User: The target is the bacterial ribonuclease VapC.

Target sequence: MGILEAITGTRVYLDTNIFIYAVEGYAEFQALLNELFEAFDNGSLKAITSELTLAEVLVKPLIENNTEVCLIYENAIQNSQLLKVVPINRKILIESARLRTMINLRLPDAIHGATAILNGCETFLTNDKRLEALSGINVLILSNLLSS

Starting binder: MRERSERERERERLREEVEKFFFFFLRMLGRAKNDPDLRPIYERLIELIRTGDLEGLLPLMADLKKLEAVRNR

The two are predicted to dock like this:
Amino acid sequence: MGILEAITGTRVYLDTNIFIYAVEGYAEFQALLNELFEAFDNGSLKAITSELTLAEVLVKPLIENNTEVCLIYENAIQNSQLLKVVPINRKILIESARLRTMINLRLPDAIHGATAILNGCETFLTNDKRLEALSGINVLILSNLLSS
Amino acid sequence: MRERSERERERERLREEVEKFFFFFLRMLGRAKNDPDLRPIYERLIELIRTGDLEGLLPLMADLKKLEAVRNR
Repeated sequence: MGILEAITGTRVYLDTNIFIYAVEGYAEFQALLNELFEAFDNGSLKAITSELTLAEVLVKPLIENNTEVCLIYENAIQNSQLLKVVPINRKILIESARLRTMINLRLPDAIHGATAILNGCETFLTNDKRLEALSGINVLILSNLLSS
Repeated sequence: MRERSERERERERLREEVEKFFFFFLRMLGRAKNDPDLRPIYERLIELIRTGDLEGLLPLMADLKKLEAVRNR
């Protein structure tokens, strides 16, 4: 099943790993990301993520003193016509806490989940299987969509 | 004032054109980073981002789109 066929609705939440795979050039995801990102570029899908994503992607290049990759992430993870980057506000934090009473999620995962839910995302794209426990949203595990 | 307004409109139009290829741009950065044949393009992309050069970015993205069409045939 192709990634576009697996996506529900038009609002797609992108977790941290999606950006890492794209920016750092993970060859195994290249074809899948080509198809997905073309749909974002042509407007058939809307991409949403969190300001938390910026904090998560920056850790590795900061440790490695890789200023080029830091620059790329800082410029990529900003609000634009094609990508909505949602700030972490009190409403998201309260929903995150509520999610953690029902699902065994770490706080960062709960913030991503709450952000997606409160912003009307219909699909949650991740490579973290713990997020499959989210209800009311179509959780797609990116590695499960690879050709085998 | 008129001259400034025209320059602001021109830059806004360039930004809108570049933004139409935002996700294409991201995946080309990843490809160019790890492909020796694309290394000079990767380095040029980084410099254009560093300087905020929208006028340089748009033709480079057009060149990358042509390159992708050839390689994906």

Reply: All structures and binding effects here are model predictions, so experiments could show something different.

User: The first trial puts Glu19→Asp and Tyr42→Ser into the binder. What happens?

Reply: Predicted binding is reduced. In helix 1, Glu19 rests against the target's Ser80, whereas Asp only grazes Gln81 and Leu82. In helix 2, Ser loses the contact Tyr42 makes with the target's Ile72. Either shortening could be responsible, and the starting design remains the current lead.

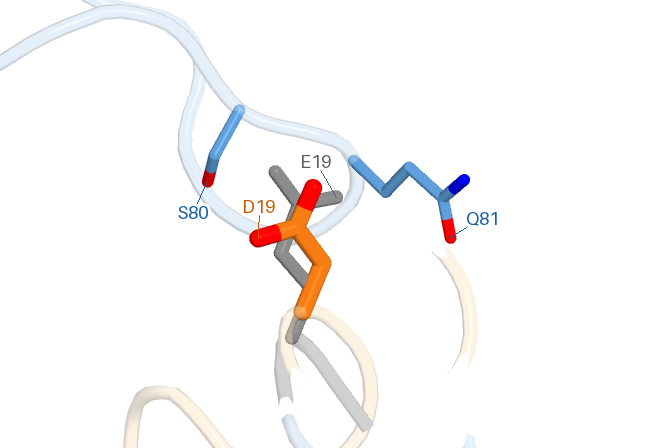
Glu19→Asp near Ser80 and Gln81, with the old side chain gray, the new one orange and target residues blue. Only one of the repeated predictions is pictured each time, with dashes for its possible hydrogen bonds; the text follows the consensus of the predictions, so the two can differ.

User: What about Phe23→Met with Arg27→Tyr, both in helix 1?

Reply: The calculation strongly disfavors them. Phe23 normally nestles among the target's Leu14, Phe37, Phe40, Ala47, Leu82 and Leu83, while Arg27 hydrogen-bonds to the target's Asn34. The variant has no reliable docked arrangement, so its contacts cannot be read.

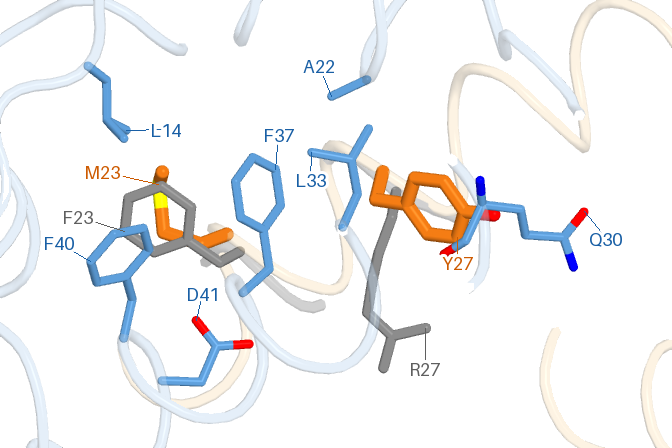
Phe23→Met and Arg27→Tyr beside the target's Leu14, Leu33, Phe37 and Phe40.

User: And Phe23→Met with Lys20→Trp?

Reply: Predicted binding is again greatly reduced, with no trustworthy placement. Lys20 only skims the target's Asp41 and Leu82. The shared substitution casts suspicion on Met23, whose flexible chain may fill the hydrophobic pocket less well than a ring.

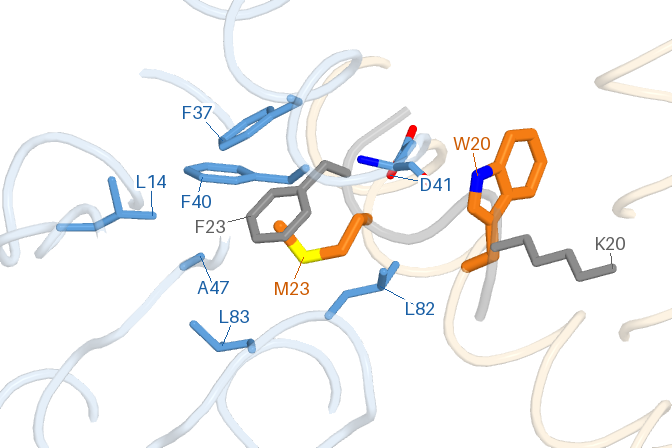
Phe23→Met and Lys20→Trp near the target's Phe37, Phe40, Asp41 and Leu82.

User: How do the neighboring Phe22→Met and Phe24→Glu fare?

Reply: They are disfavored by the calculation. Met22 keeps the contacts with the target's Ala76 and Leu83. Glu24 retains the backbone hydrogen bond to the target's Asp41 but brings a negative charge close to it, so repulsion is a plausible cause.

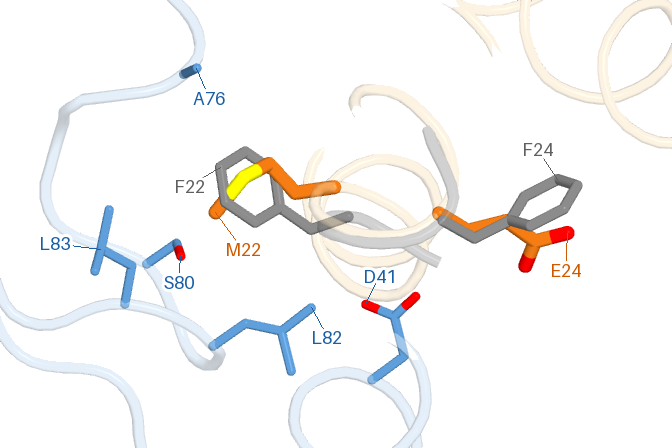
Phe22→Met and Phe24→Glu with the target's Asp41, Ala76 and Leu83.

User: Leu29→Met and Lys33→Leu, later in helix 1?

Reply: Predicted binding is essentially unchanged. Met meets the target's Ile72 as Leu does, and Leu33 leans on the target's Glu24, which Lys only brushes. Neither is kept.

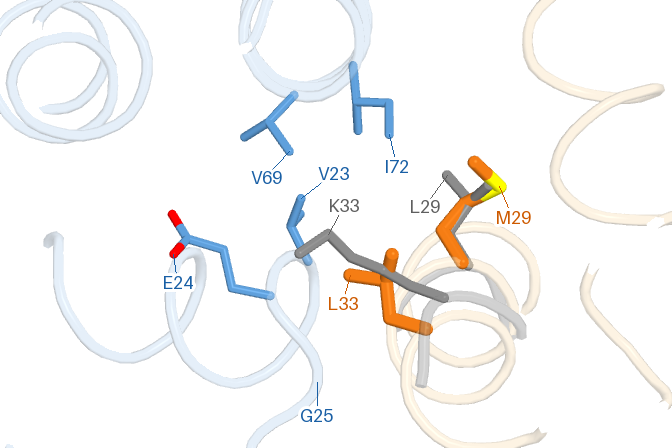
Leu29→Met and Lys33→Leu near the target's Glu24 and Ile72.

User: What do Lys20→Arg and Arg50→Leu do?

Reply: They reduce predicted binding. Arg20 stays peripheral. In helix 2, Leu50 settles against the target's Leu71, but the binder's Ile49 loses that same contact. The swap also removes a positive charge near the target's Glu68, which may matter.

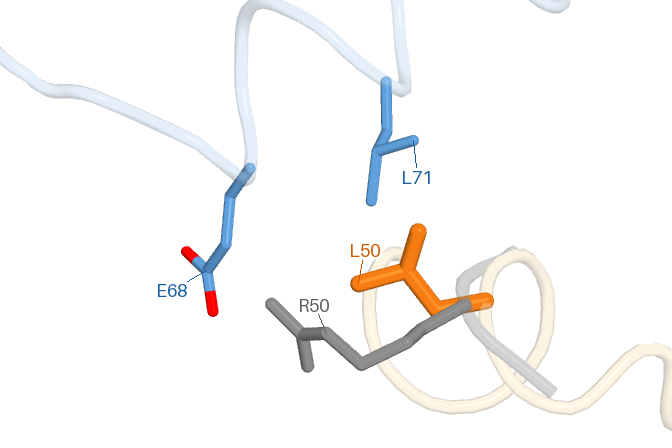
Arg50→Leu beside the target's Glu68 and Leu71.

User: And Arg31→Val with Ile46→Val?

Reply: This pair is favored by the calculation and becomes the current lead. Val31 still touches the target's Gln30, and Val46, in helix 2, keeps the target's Glu68 but releases Ile72. The binder's Leu26 shifts from the target's Phe37 to Ala22 and Val23. Smaller side chains may let the helices seat differently, though neither substitution can be credited alone.

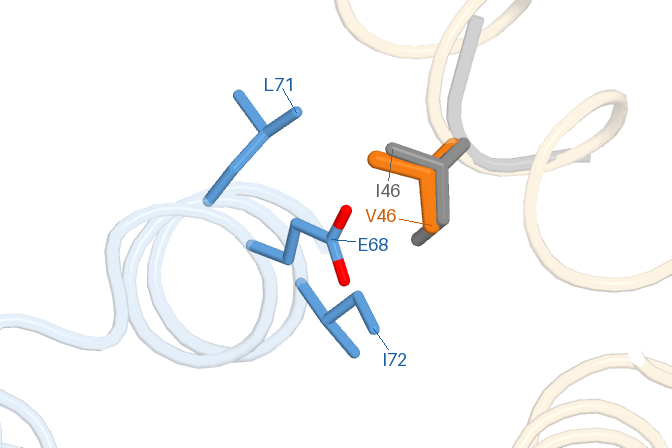
Ile46→Val facing the target's Glu68, Leu71 and Ile72.

User: What follows from Arg27→Phe and Tyr42→Trp?

Reply: Predicted binding stays about the same, so the current lead stands. Phe27 covers the target's Gln30, Leu33, Asn34 and Phe37 as Arg does, but without the hydrogen bond. The larger Trp42 reaches the target's Glu68 as well as Ile72.

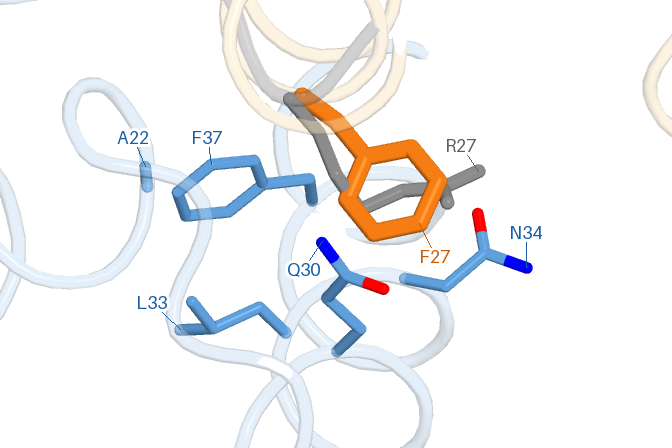
Arg27→Phe against the target's Gln30, Leu33, Asn34 and Phe37.

User: Suppose Tyr42→Trp comes with Phe21→Asn instead?

Reply: Predicted binding is improved, and both join the current lead. Trp42 again spans the target's Glu68 and Ile72, while position 21 in helix 1 hardly meets the target's Asp41 either way. The broader ring may help, but it brings no net gain alongside Phe27, so Asn21 may contribute too.

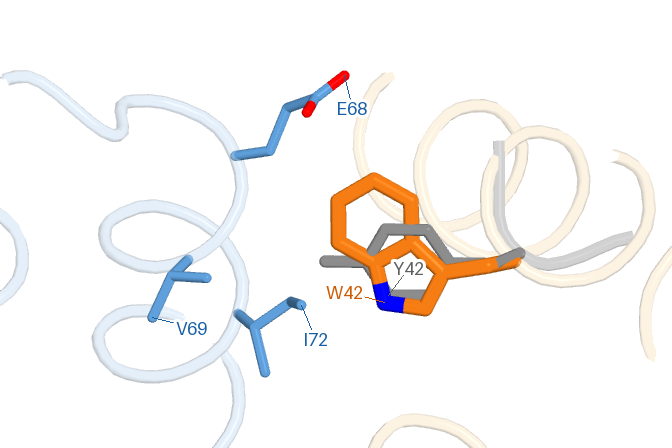
Tyr42→Trp beside the target's Glu68, Val69 and Ile72.

User: How about Val31→Arg and Trp42→Arg?

Reply: The calculation disfavors them. Arg42 forms a salt bridge with the target's Glu68 but gives up Ile72. Arg31 lies against the target's Gln30, while the binder's Asn34 loses its hydrogen bond to the backbone of the target's Glu24. The new charge pair apparently cannot offset the losses.

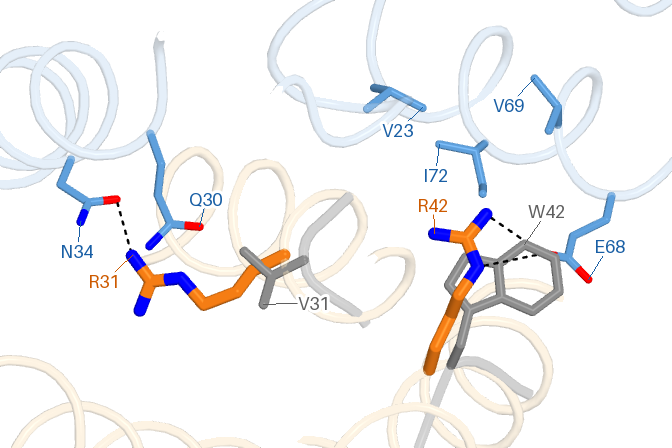
Trp42→Arg and Val31→Arg near the target's Gln30, Glu68 and Ile72.

User: And Arg27→Phe with Glu68→Tyr, in the binder's helix 4?

Reply: Predicted binding barely moves, and neither is retained. Phe27 trades the hydrogen bond to the target's Asn34 for added contact with Gln30. Position 68 only grazes that same Asn34, whether Glu or Tyr.

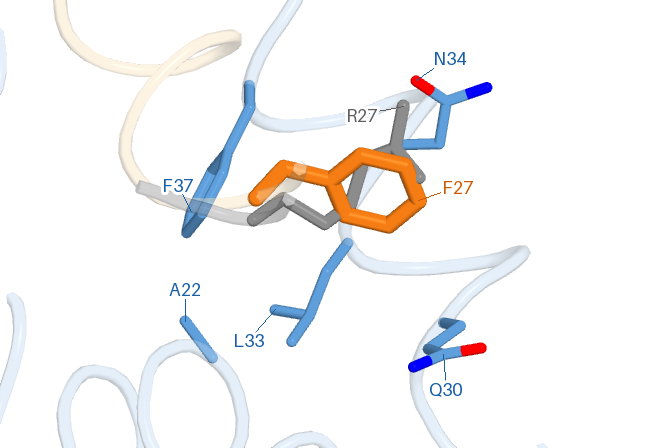
Arg27→Phe alongside the target's Gln30, Asn34 and Phe37.

User: What about Arg27→Phe with Pro59→Lys, in helix 3?

Reply: The calculation favors this combination, making it the current lead. Phe27 lies across the target's Gln30, Leu33, Asn34 and Phe37. The binder's Leu26 regains the target's Phe37, though Phe23 loses Leu83. Position 59 makes no lasting target contact. Since the earlier Phe27 pairings are neutral, replacing proline may help indirectly, perhaps by steadying the helix.

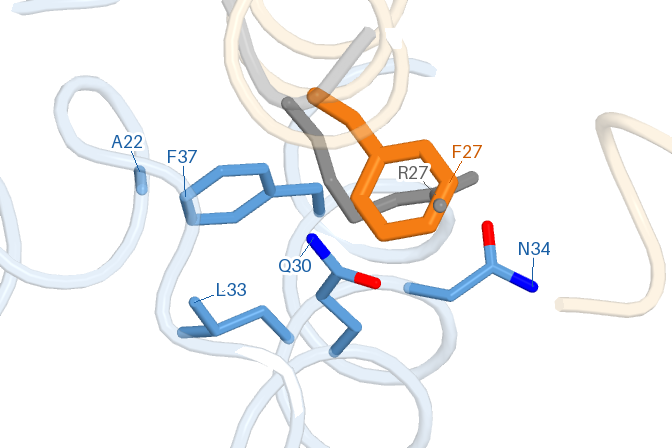
Arg27→Phe among the target's Ala22, Gln30, Leu33, Asn34 and Phe37.

User: Glu68→Tyr and Val70→Ala, both in helix 4?

Reply: Predicted binding is roughly unchanged. Tyr68 gains contact with the target's Asn34, while position 70 stays off the interface. The current lead holds.

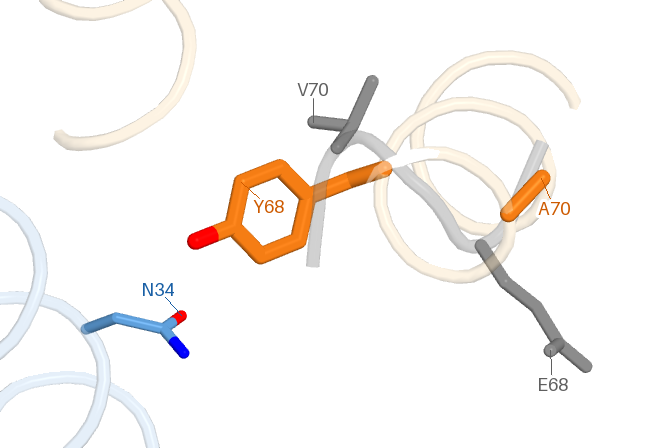
Glu68→Tyr and Val70→Ala, with the target's Asn34.

User: What happens with Phe27→Val and Val31→Thr?

Reply: Predicted binding is reduced. Val27 keeps the target's Leu33 and Phe37 but no longer reaches Gln30 or Asn34. Thr31 hydrogen-bonds to that Gln30, yet this seems insufficient. Position 27 probably needs the reach that Arg and Phe both provide.

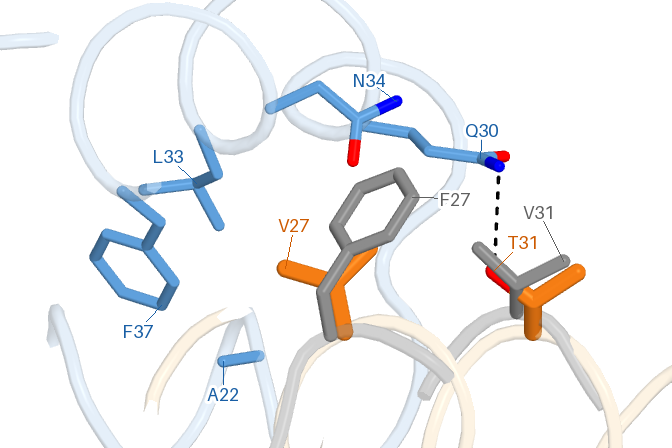
Phe27→Val and Val31→Thr near the target's Gln30, Leu33, Asn34 and Phe37.

User: And Ala32→Leu with Ala62→Leu?

Reply: The calculation is largely indifferent, and neither is kept. These sites, in helices 1 and 3, have no persistent target contact before or after, so the extra bulk adds no direct packing.

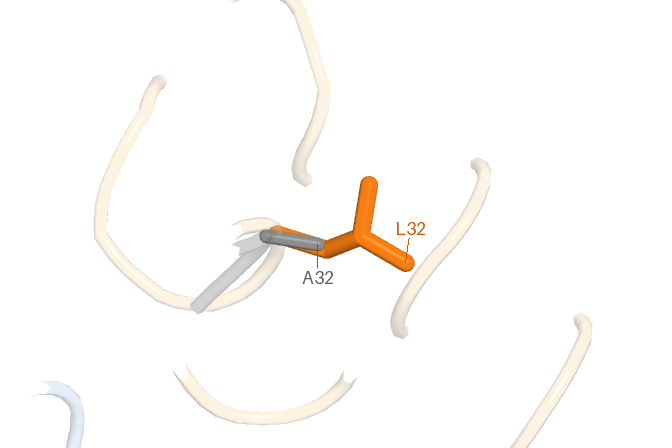
Ala32→Leu, with no target residue close enough to be drawn.

User: How do Phe23→Asn and Val46→Met fare?

Reply: They are heavily disfavored by the calculation, and no dependable complex emerges. Small, polar Asn is probably a poor match for the hydrophobic pocket Phe23 fills. Met46 could also disturb the fit that Val has against the target's Glu68 and Ile72.

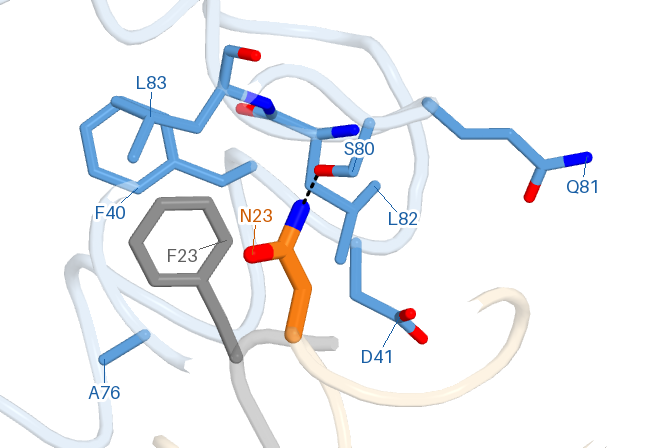
Phe23→Asn near the target's Phe40, Asp41, Leu82 and Leu83.

User: What about Lys20→Arg with Arg73→Gln?

Reply: Predicted binding is about the same, so both are dropped. Arg20, like Lys, merely brushes the target's Asp41, Gln81 and Leu82, and the binder's terminal residue 73 makes no stable contact. This hints that Arg50→Leu causes the earlier loss with Arg20, although the backgrounds differ.

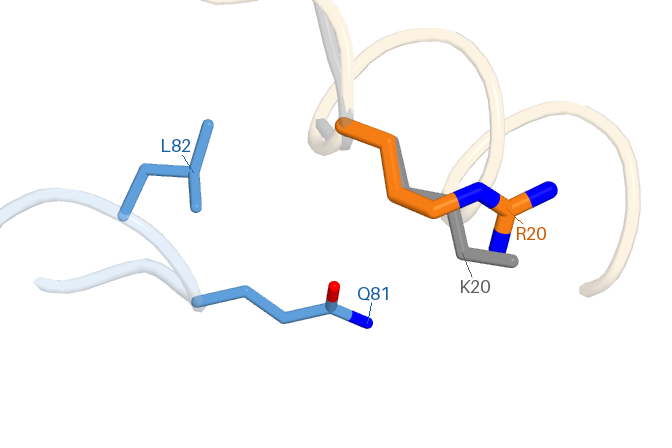
Lys20→Arg beside the target's Gln81 and Leu82.

User: Which design is best overall?

Reply: The one carrying Phe21→Asn, Arg27→Phe, Arg31→Val, Tyr42→Trp, Ile46→Val and Pro59→Lys. Its predicted binding is greatly improved over the start, and its interface is modelled with confidence.

Final binder: MRERSERERERERLREEVEKNFFFFLFMLGVAKNDPDLRPIWERLVELIRTGDLEGLLKLMADLKKLEAVRNR

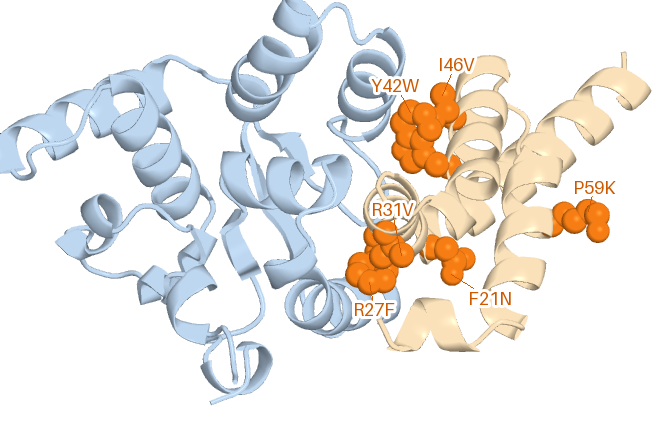
The final complex, with the target pale blue, the binder pale orange and side chains that differ from the start as orange spheres.

User: So what does this target want from a binder?

Reply: The predictions most clearly favor Phe at binder position 23, in the pocket lined by the target's Leu14, Phe37, Phe40, Ala47 and Leu82. Every pair that replaces it fares far worse. Around it, the binder's Phe22 and Leu26 add hydrophobic packing, and position 27 suits a large side chain spanning the target's Gln30, Leu33, Asn34 and Phe37.

On helix 2, the favored design sets an aromatic Trp42 and a compact Val46 against the target's Glu68 and Ile72, with Ile49 and Arg50 meeting the target's Leu71. Backbone hydrogen bonds complete the interface, involving the target's Asp41 at one end and its Glu24 and Gly25 at the other.

Because the substitutions come in pairs, individual effects remain inferences. Still, the calculations argue against an acidic side chain at binder position 24 near the target's Asp41, against shrinking position 27, and against trading the ring at position 42 for Ser or Arg, even when a salt bridge results.